Tuning a nanobody against a WG repeat-containing protein

The surface this nanobody covers, on a WG repeat-containing protein from Lutimonas, is made mostly of beta strands and their adjoining loops. It offers a patch of nonpolar side chains, several charged and polar groups, and stretches of backbone available for hydrogen bonding. All structures and binding outcomes described here are computed rather than measured.

Target sequence: MKKLFTLLLGIAVWIPTSAQLMQNVEHIGSFNEGLASIKKGDQWAFMDTKGTIVIDFRDDLVVTENENGIPVAPEFHNGRALISRLEDDIMYYGYIDTEGKEVIKTRYVNATPFHNGFAIVMLFTKEVVGQNKLLGKDVVSYEVQEFVIDPNDKAMTPLLHPRNCVPEKMKSGKKPEMTAQFLSDRMVGVRMGDQNWEIYTF

Starting nanobody, 117 residues: QVQLQESGGGLVQAGGSLRLSCAASGSTSNIFRIGWYRQAPGKQRELVAVIVSGRSFYADSVKGRFTISRDNAKNTVYLQMDSLRPEDTAVYYCNAIVDGGRFLSYWGQGTQVTVSS

Modelled complex:
Amino acid sequence: MKKLFTLLLGIAVWIPTSAQLMQNVEHIGSFNEGLASIKKGDQWAFMDTKGTIVIDFRDDLVVTENENGIPVAPEFHNGRALISRLEDDIMYYGYIDTEGKEVIKTRYVNATPFHNGFAIVMLFTKEVVGQNKLLGKDVVSYEVQEFVIDPNDKAMTPLLHPRNCVPEKMKSGKKPEMTAQFLSDRMVGVRMGDQNWEIYTF
Amino acid sequence: QVQLQESGGGLVQAGGSLRLSCAASGSTSNIFRIGWYRQAPGKQRELVAVIVSGRSFYADSVKGRFTISRDNAKNTVYLQMDSLRPEDTAVYYCNAIVDGGRFLSYWGQGTQVTVSS
Repeated sequence: MKKLFTLLLGIAVWIPTSAQLMQNVEHIGSFNEGLASIKKGDQWAFMDTKGTIVIDFRDDLVVTENENGIPVAPEFHNGRALISRLEDDIMYYGYIDTEGKEVIKTRYVNATPFHNGFAIVMLFTKEVVGQNKLLGKDVVSYEVQEFVIDPNDKAMTPLLHPRNCVPEKMKSGKKPEMTAQFLSDRMVGVRMGDQNWEIYTF
Repeated sequence: QVQLQESGGGLVQAGGSLRLSCAASGSTSNIFRIGWYRQAPGKQRELVAVIVSGRSFYADSVKGRFTISRDNAKNTVYLQMDSLRPEDTAVYYCNAIVDGGRFLSYWGQGTQVTVSS
């Protein structure tokens, strides 16, 4: 006579206690690095996995794109989230830490999210051409240059020679086109023109 | 404001050497980037070598032949140019980018380097 031994595993019946943590949330980002963004009006905040707001609602968080180039929500990558500030009709980018502190000032006219410890940023400079050559007559030109930075705003490379970029191409918050992209963790491709790429390591 | 004064240009035969100097004065504590550009007749100005965040960077055309260095006590940037070629003939400009809230670029007057074949 074979006795069927039924082992009853003690299953802790998890009965979820339903509670409303928030209401009137207009958009929700996915959790990344333990933080998810939420939208109310023109502002975003970050909450932790318990629903506690850890970065209060603010109007400077940059919506980042998914792998398909679709804007989704502000996200943390490598402990950094993009912020922006409009100044004189030009959008400048910087980064906050997970406490909401501005650790990289809004100083770049284009910037990527961090990826594997690095980001690509674009510096915009007003060049006072001919200040010394024209005996005090200023001839103003404007240039952009792309850099790889670490999370502390330390330049790892100047990826591309400065190139002309008139302020009108950045008016109304337009971003100049980024010509650099990561190929691997420490390798960058830079498009110099049609069928002309340079490859850098750092 | 930053003022830049170059020196050390001249005529040299191919394979020779020159050392350029750029003395910086004024508000030099906020220099973000400092270095050298050059412009040959009829060509666009091009980067030669720069110091950013204490690191040196070179254009591919000069890598291994040119060396940039900085003496912080003298506020002077040097460009040691070795194994010079006729293609290095240009006006060489010192350039500084200063972080004063927004970035401003300051230029020296330039110094002529001529490399004869």

Numbering is sequential along each chain and follows no antibody scheme. At the start, the nanobody's first two binding loops, CDR1 and CDR2, lie near target F147 and the stretch from K154 to P158. The third, CDR3, runs along target L123 to V128 and reaches R107. Each trial makes one substitution in the best design so far, called the current lead.

1. What does G100→L do? This CDR3 glycine has no lasting contact with the target. Result: predicted affinity is much lower, and the variant cannot be placed reliably on the target. Contacts offer no explanation, though the loop may need a backbone shape that glycine adopts more easily than leucine.

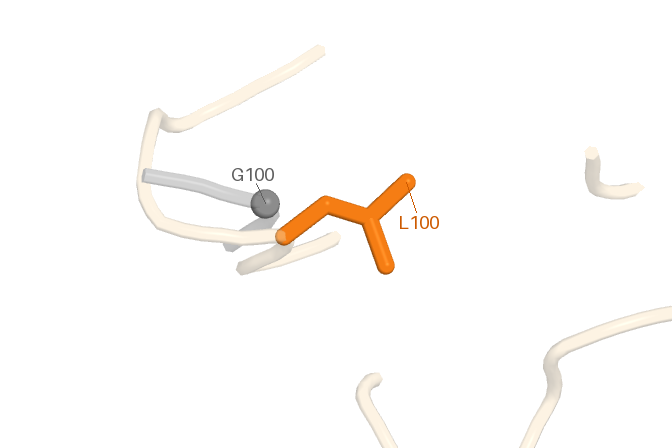
G100→L is overlaid on the earlier design's pose, with the old residue gray and the new one orange; target residues, blue in other close-ups, are too distant to appear. Here and below, any dashes link polar atoms that lie close in one sampled model; the description keeps to bonds found in a majority of the models.

2. How does F32→L fare? In CDR1, the phenylalanine rests against target L123 and F147. Result: predicted affinity increases, and this becomes the current lead. L32 keeps only the contact with L123. Binder F57 now meets target A155, binder I97 meets target L123, and binder R102 forms a salt bridge with target D88. Meanwhile, binder R45 loses its salt bridge to target E127, and binder S53 leaves target K154 and A155. The smaller side chain may let the loops settle more favorably overall.

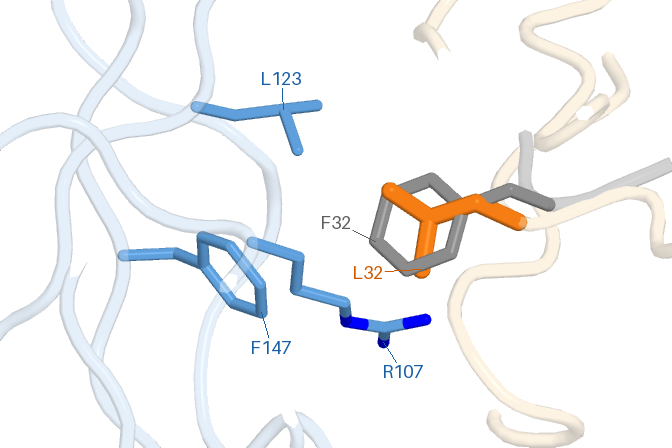
F32→L is shown with target R107, L123 and F147.

3. What happens with F103→Y? This CDR3 ring lies against target R107, L123 and T125, while its backbone hydrogen-bonds to that of target K126. Result: predicted affinity decreases sharply, with no dependable binding arrangement. Tyrosine adds only a hydroxyl, which suggests that the site lacks either room or a polar partner at the ring's tip.

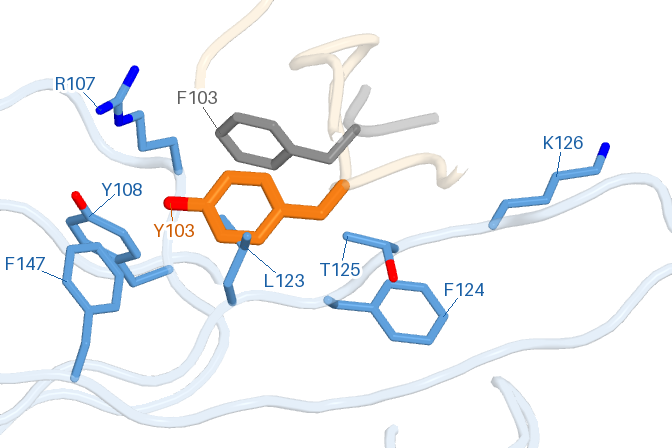
F103→Y is overlaid on the earlier design's pose, among target R107, Y108, L123 to K126 and F147.

4. What about F103→N? A short amide replaces the ring beside target R107, L123 and T125. Result: predicted affinity is far lower, and the nanobody's placement is uncertain. Asparagine is probably too small and polar to cover the surface that phenylalanine does.

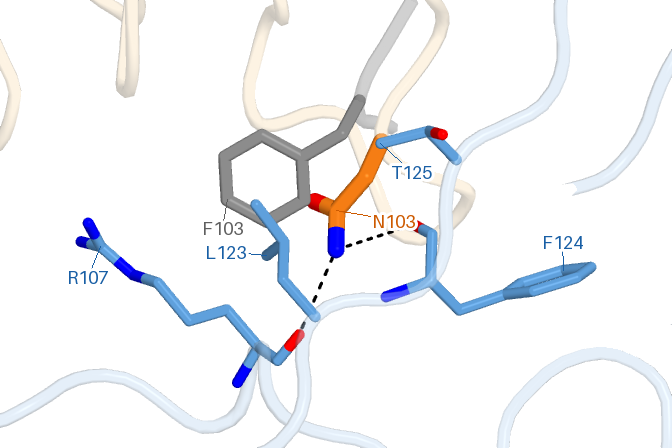
F103→N appears beside target R107, L123, F124 and T125.

5. What is the effect of I97→V? In the current lead, this CDR3 isoleucine touches target L123 and T125. Result: there is a large decrease in predicted affinity, and no well-defined complex emerges. Valine is just one carbon smaller, so the fit here may depend closely on size and shape.

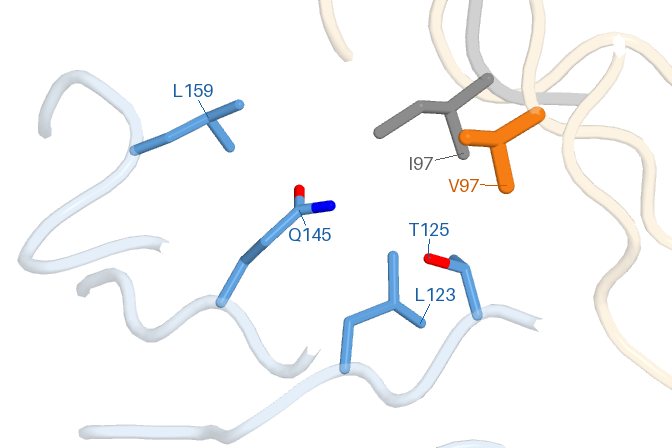
I97→V is drawn with target L123, T125, Q145 and L159.

6. How does F103→W compare? A double ring replaces the single ring that contacts target R107, L123 and T125. Result: predicted affinity is much lower, again without a trustworthy placement. Together with tyrosine, this suggests that aromatic character is not enough and that phenylalanine's dimensions matter.

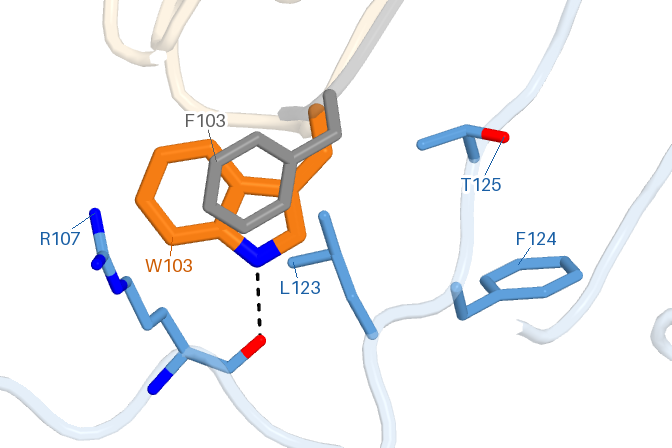
Target R107, L123, F124 and T125 accompany F103→W.

7. What does R33→F change? This CDR1 arginine hydrogen-bonds to target Q145 and leans on L159. Result: predicted affinity is higher, and the substitution joins L32 in the current lead. The ring contacts target F147, A155, P158 and L159. Binder S53 returns to target K154 and A155, and binder R55 bonds to the backbone of target M156, although binder L32 and F57 lose some packing. An uncharged side chain may suit this largely nonpolar patch better than arginine does.

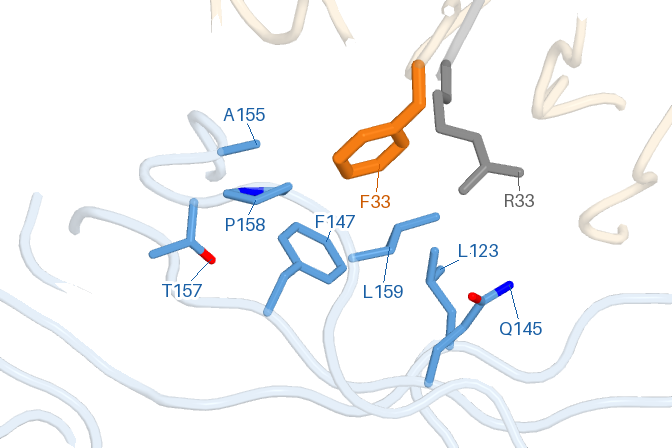
R33→F is shown among target L123, Q145, F147, A155, T157, P158 and L159.

8. What follows from L104→Q? This CDR3 leucine sits against target K126. Result: predicted affinity is about the same, and the current lead keeps leucine. Glutamine only grazes K126. Elsewhere, binder R102 picks up target E87 and Y92, while binder I97 loses target L159. The leucine contact may contribute little, or these changes may offset one another.

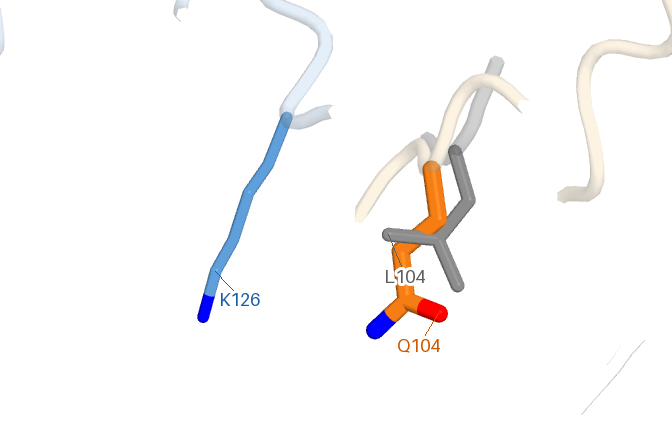
L104→Q appears next to target K126.

9. How does I97→W fare? The isoleucine now contacts target T125 and L159. Result: predicted affinity decreases greatly. Tryptophan keeps those partners and adds target L123 and Q145. However, binder F103 trades target T125 for F147 and loses its backbone bond to target K126, which binder L104 also leaves. The bulky ring probably pushes CDR3 out of position, so touching more of the target need not help.

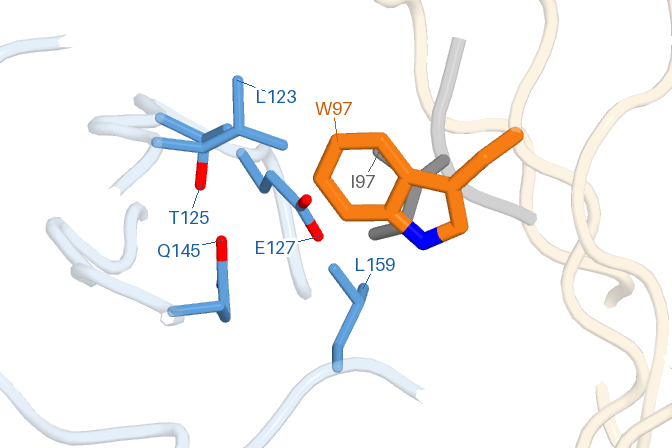
I97→W is drawn with target L123, T125, E127, Q145 and L159.

10. What does F103→E do? An acidic side chain replaces the ring against target R107, L123 and T125. Result: predicted affinity is lower. Glutamate forms a salt bridge with target R107 and retains L123 and the K126 backbone bond, but loses T125. Salt bridges also form from binder D99 to target K105 and from binder R102 to target E87. Charge pairing seems to compensate only partly for the ring's packing.

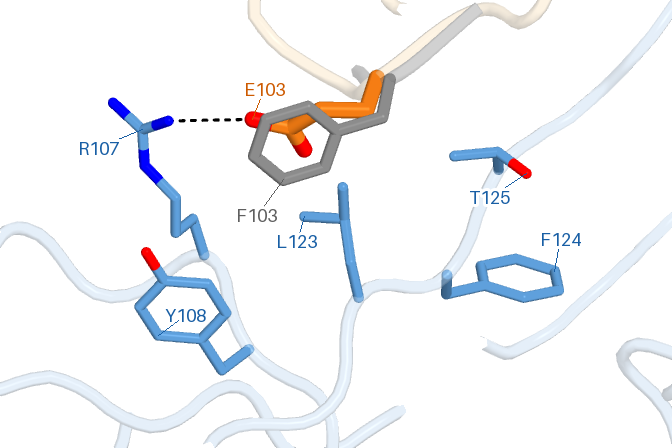
F103→E is shown with target R107, Y108, L123, F124 and T125.

11. What happens with R102→S? In the current lead, this CDR3 arginine has no consistent target partner. Result: predicted affinity is essentially unchanged, and arginine stays. Serine finds no partner either, while binder F33 loses target P158 and binder R55 loses its bond to target M156. The arginine's salt bridges come and go between designs, so they are probably dispensable here.

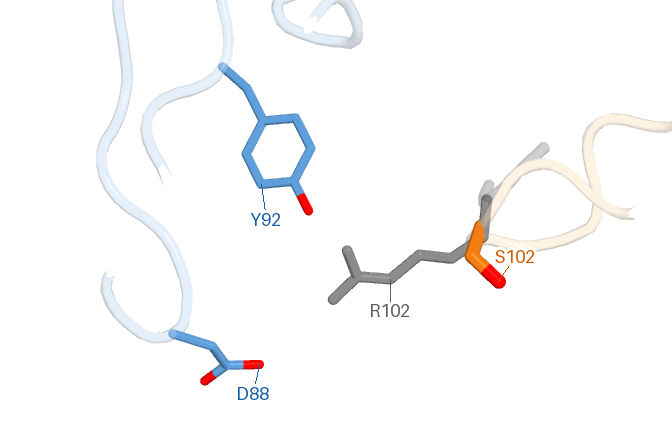
R102→S appears with target D88 and Y92.

12. What is the effect of F103→G? This removes the side chain that meets target R107, L123 and T125. Result: predicted affinity decreases steeply. The backbone bond to target K126 survives, but the ring's contacts vanish, and binder L104 parts from K126. Backbone pairing alone appears insufficient, and glycine may also loosen the loop.

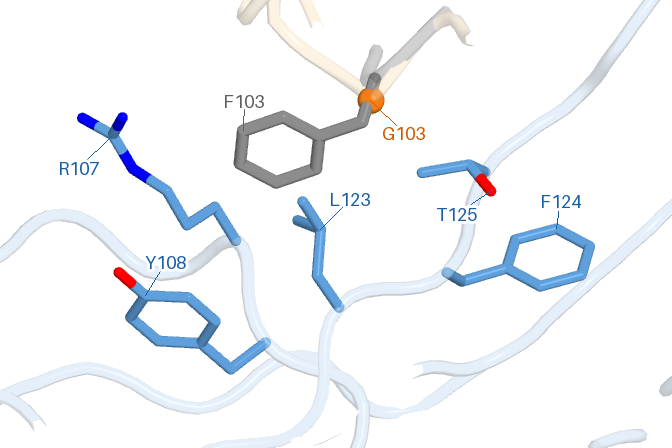
Target R107, Y108, L123, F124 and T125 are drawn around F103→G.

13. How does R55→Y compare? This CDR2 arginine hydrogen-bonds to the backbone of target M156. Result: the variant has lower predicted affinity. Tyrosine instead rests on target K154 and hydrogen-bonds to it. This may be a poor trade for arginine's reach toward the backbone, but the M156 bond also disappears in trial 11 at no clear cost, so its loss is an incomplete explanation.

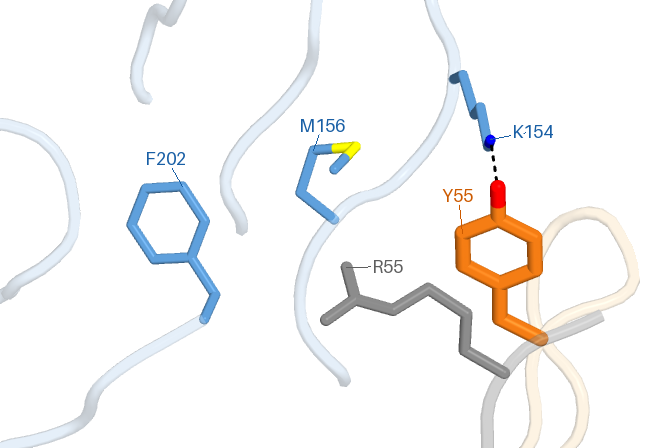
R55→Y is shown with target K154, M156 and F202.

14. What does D99→I change? This CDR3 aspartate forms a salt bridge with target R107. Result: predicted affinity decreases. Isoleucine makes only glancing contact with R107 and cannot pair with its positive charge. That loss is the likely cause, even though binder R102 gains a salt bridge to target E87.

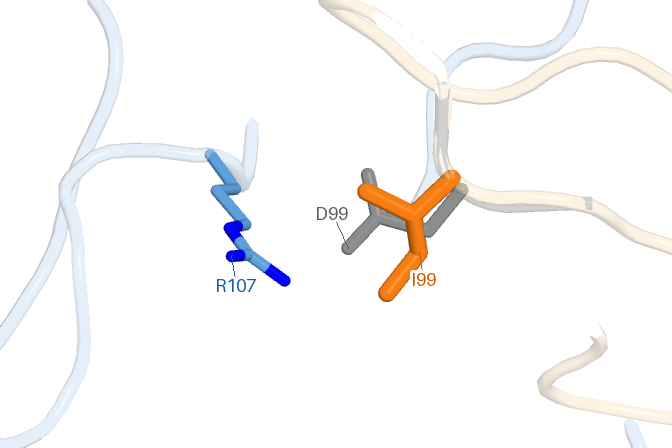
D99→I appears beside target R107.

15. What follows from S56→G? This CDR2 serine makes no persistent contact with the target. Result: predicted affinity increases, and the current lead now carries L32, F33 and G56. Glycine has no regular target contact either, but nearby binder V52 gains packing against target T157 and P158. The benefit is probably indirect, with glycine's backbone freedom letting CDR2 sit closer.

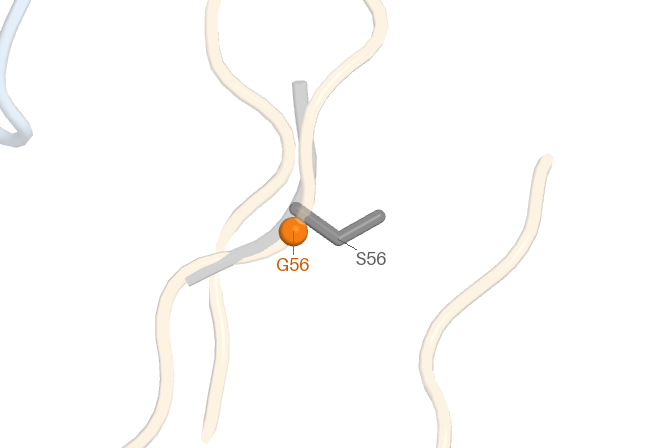
S56→G is shown with no target residue near enough to draw.

16. How does S53→W fare? This CDR2 serine touches target K154 and hydrogen-bonds to the backbone of A155. Result: predicted affinity is far lower. Tryptophan lies against K154 and A155 without the hydrogen bond, and binder V52 loses target T157 and P158. The large ring likely costs a polar anchor while holding the loop away from the surface.

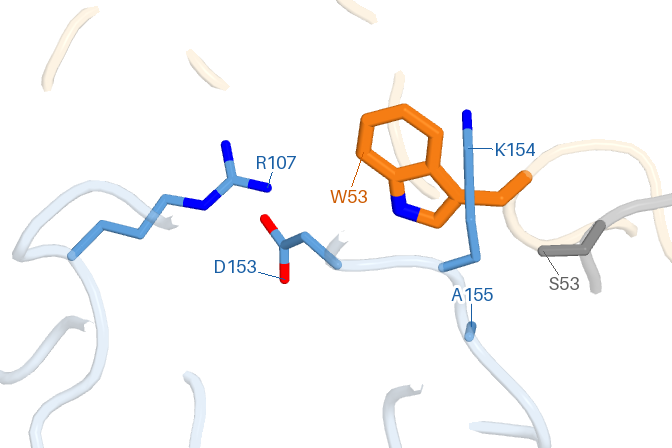
S53→W is drawn with target R107, D153, K154 and A155.

17. What happens with F33→Q? The phenylalanine now contacts target L123, F147, A155, P158 and L159. Result: predicted affinity is higher, making this the current lead. Glutamine hydrogen-bonds to target Q145, and the nanobody shifts on the surface. Binder L32 reaches target F147, while framework residues Y37 and L47 meet target P162 and L160, respectively. Binder V50, V52 and S53 each give up some packing. Glutamine reaches the same partner as the original arginine without carrying a charge, and it may allow a better overall seating than the ring does.

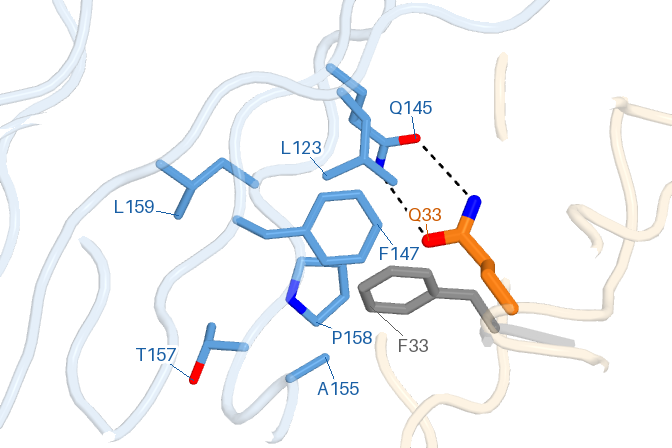
F33→Q is shown among target L123, Q145, F147, A155, T157, P158 and L159.

The best design overall is F32→L + R33→Q + S56→G. Its predicted affinity is much higher than that of the starting nanobody, and its interface is modelled with confidence.

Final sequence: QVQLQESGGGLVQAGGSLRLSCAASGSTSNILQIGWYRQAPGKQRELVAVIVSGRGFYADSVKGRFTISRDNAKNTVYLQMDSLRPEDTAVYYCNAIVDGGRFLSYWGQGTQVTVSS

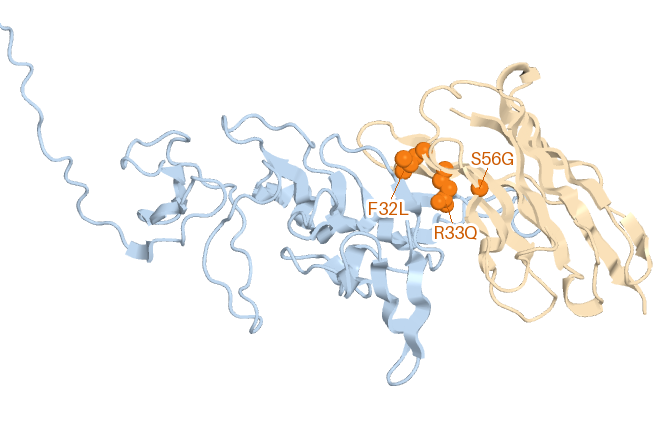
The whole final complex shows the target in pale blue and the nanobody in pale orange, with side chains that differ from the start as orange spheres.

For this target, the predictions favor a closely fitted CDR3. Binder F103 covers target R107, Y108, L123 and T125, binder I97 also rests on T125, and the backbones of binder F103 and S105 pair with target K126. Phenylalanine outperforms every replacement tried at 103, and isoleucine outperforms both a smaller and a larger residue at 97. Binder position 99 favors aspartate opposite target R107.

In CDR1, the predictions favor leucine at 32 against target L123 and F147, and an uncharged residue at 33, with glutamine bonding to target Q145 the best of those tried. In CDR2, they favor a small hydrogen-bonding serine at 53, arginine over tyrosine at 55, and glycine at 56. Binder V52, F57, Y37 and L47 add nonpolar contacts between target A155 and P162, though no trial tests them directly. Binder positions 102 and 104 each tolerate the polar substitution tried. The changes to avoid, by these predictions, are adding bulk at 53, 97 or 100, trimming I97, swapping the charge at 99 for a nonpolar group, and replacing the phenylalanine at 103.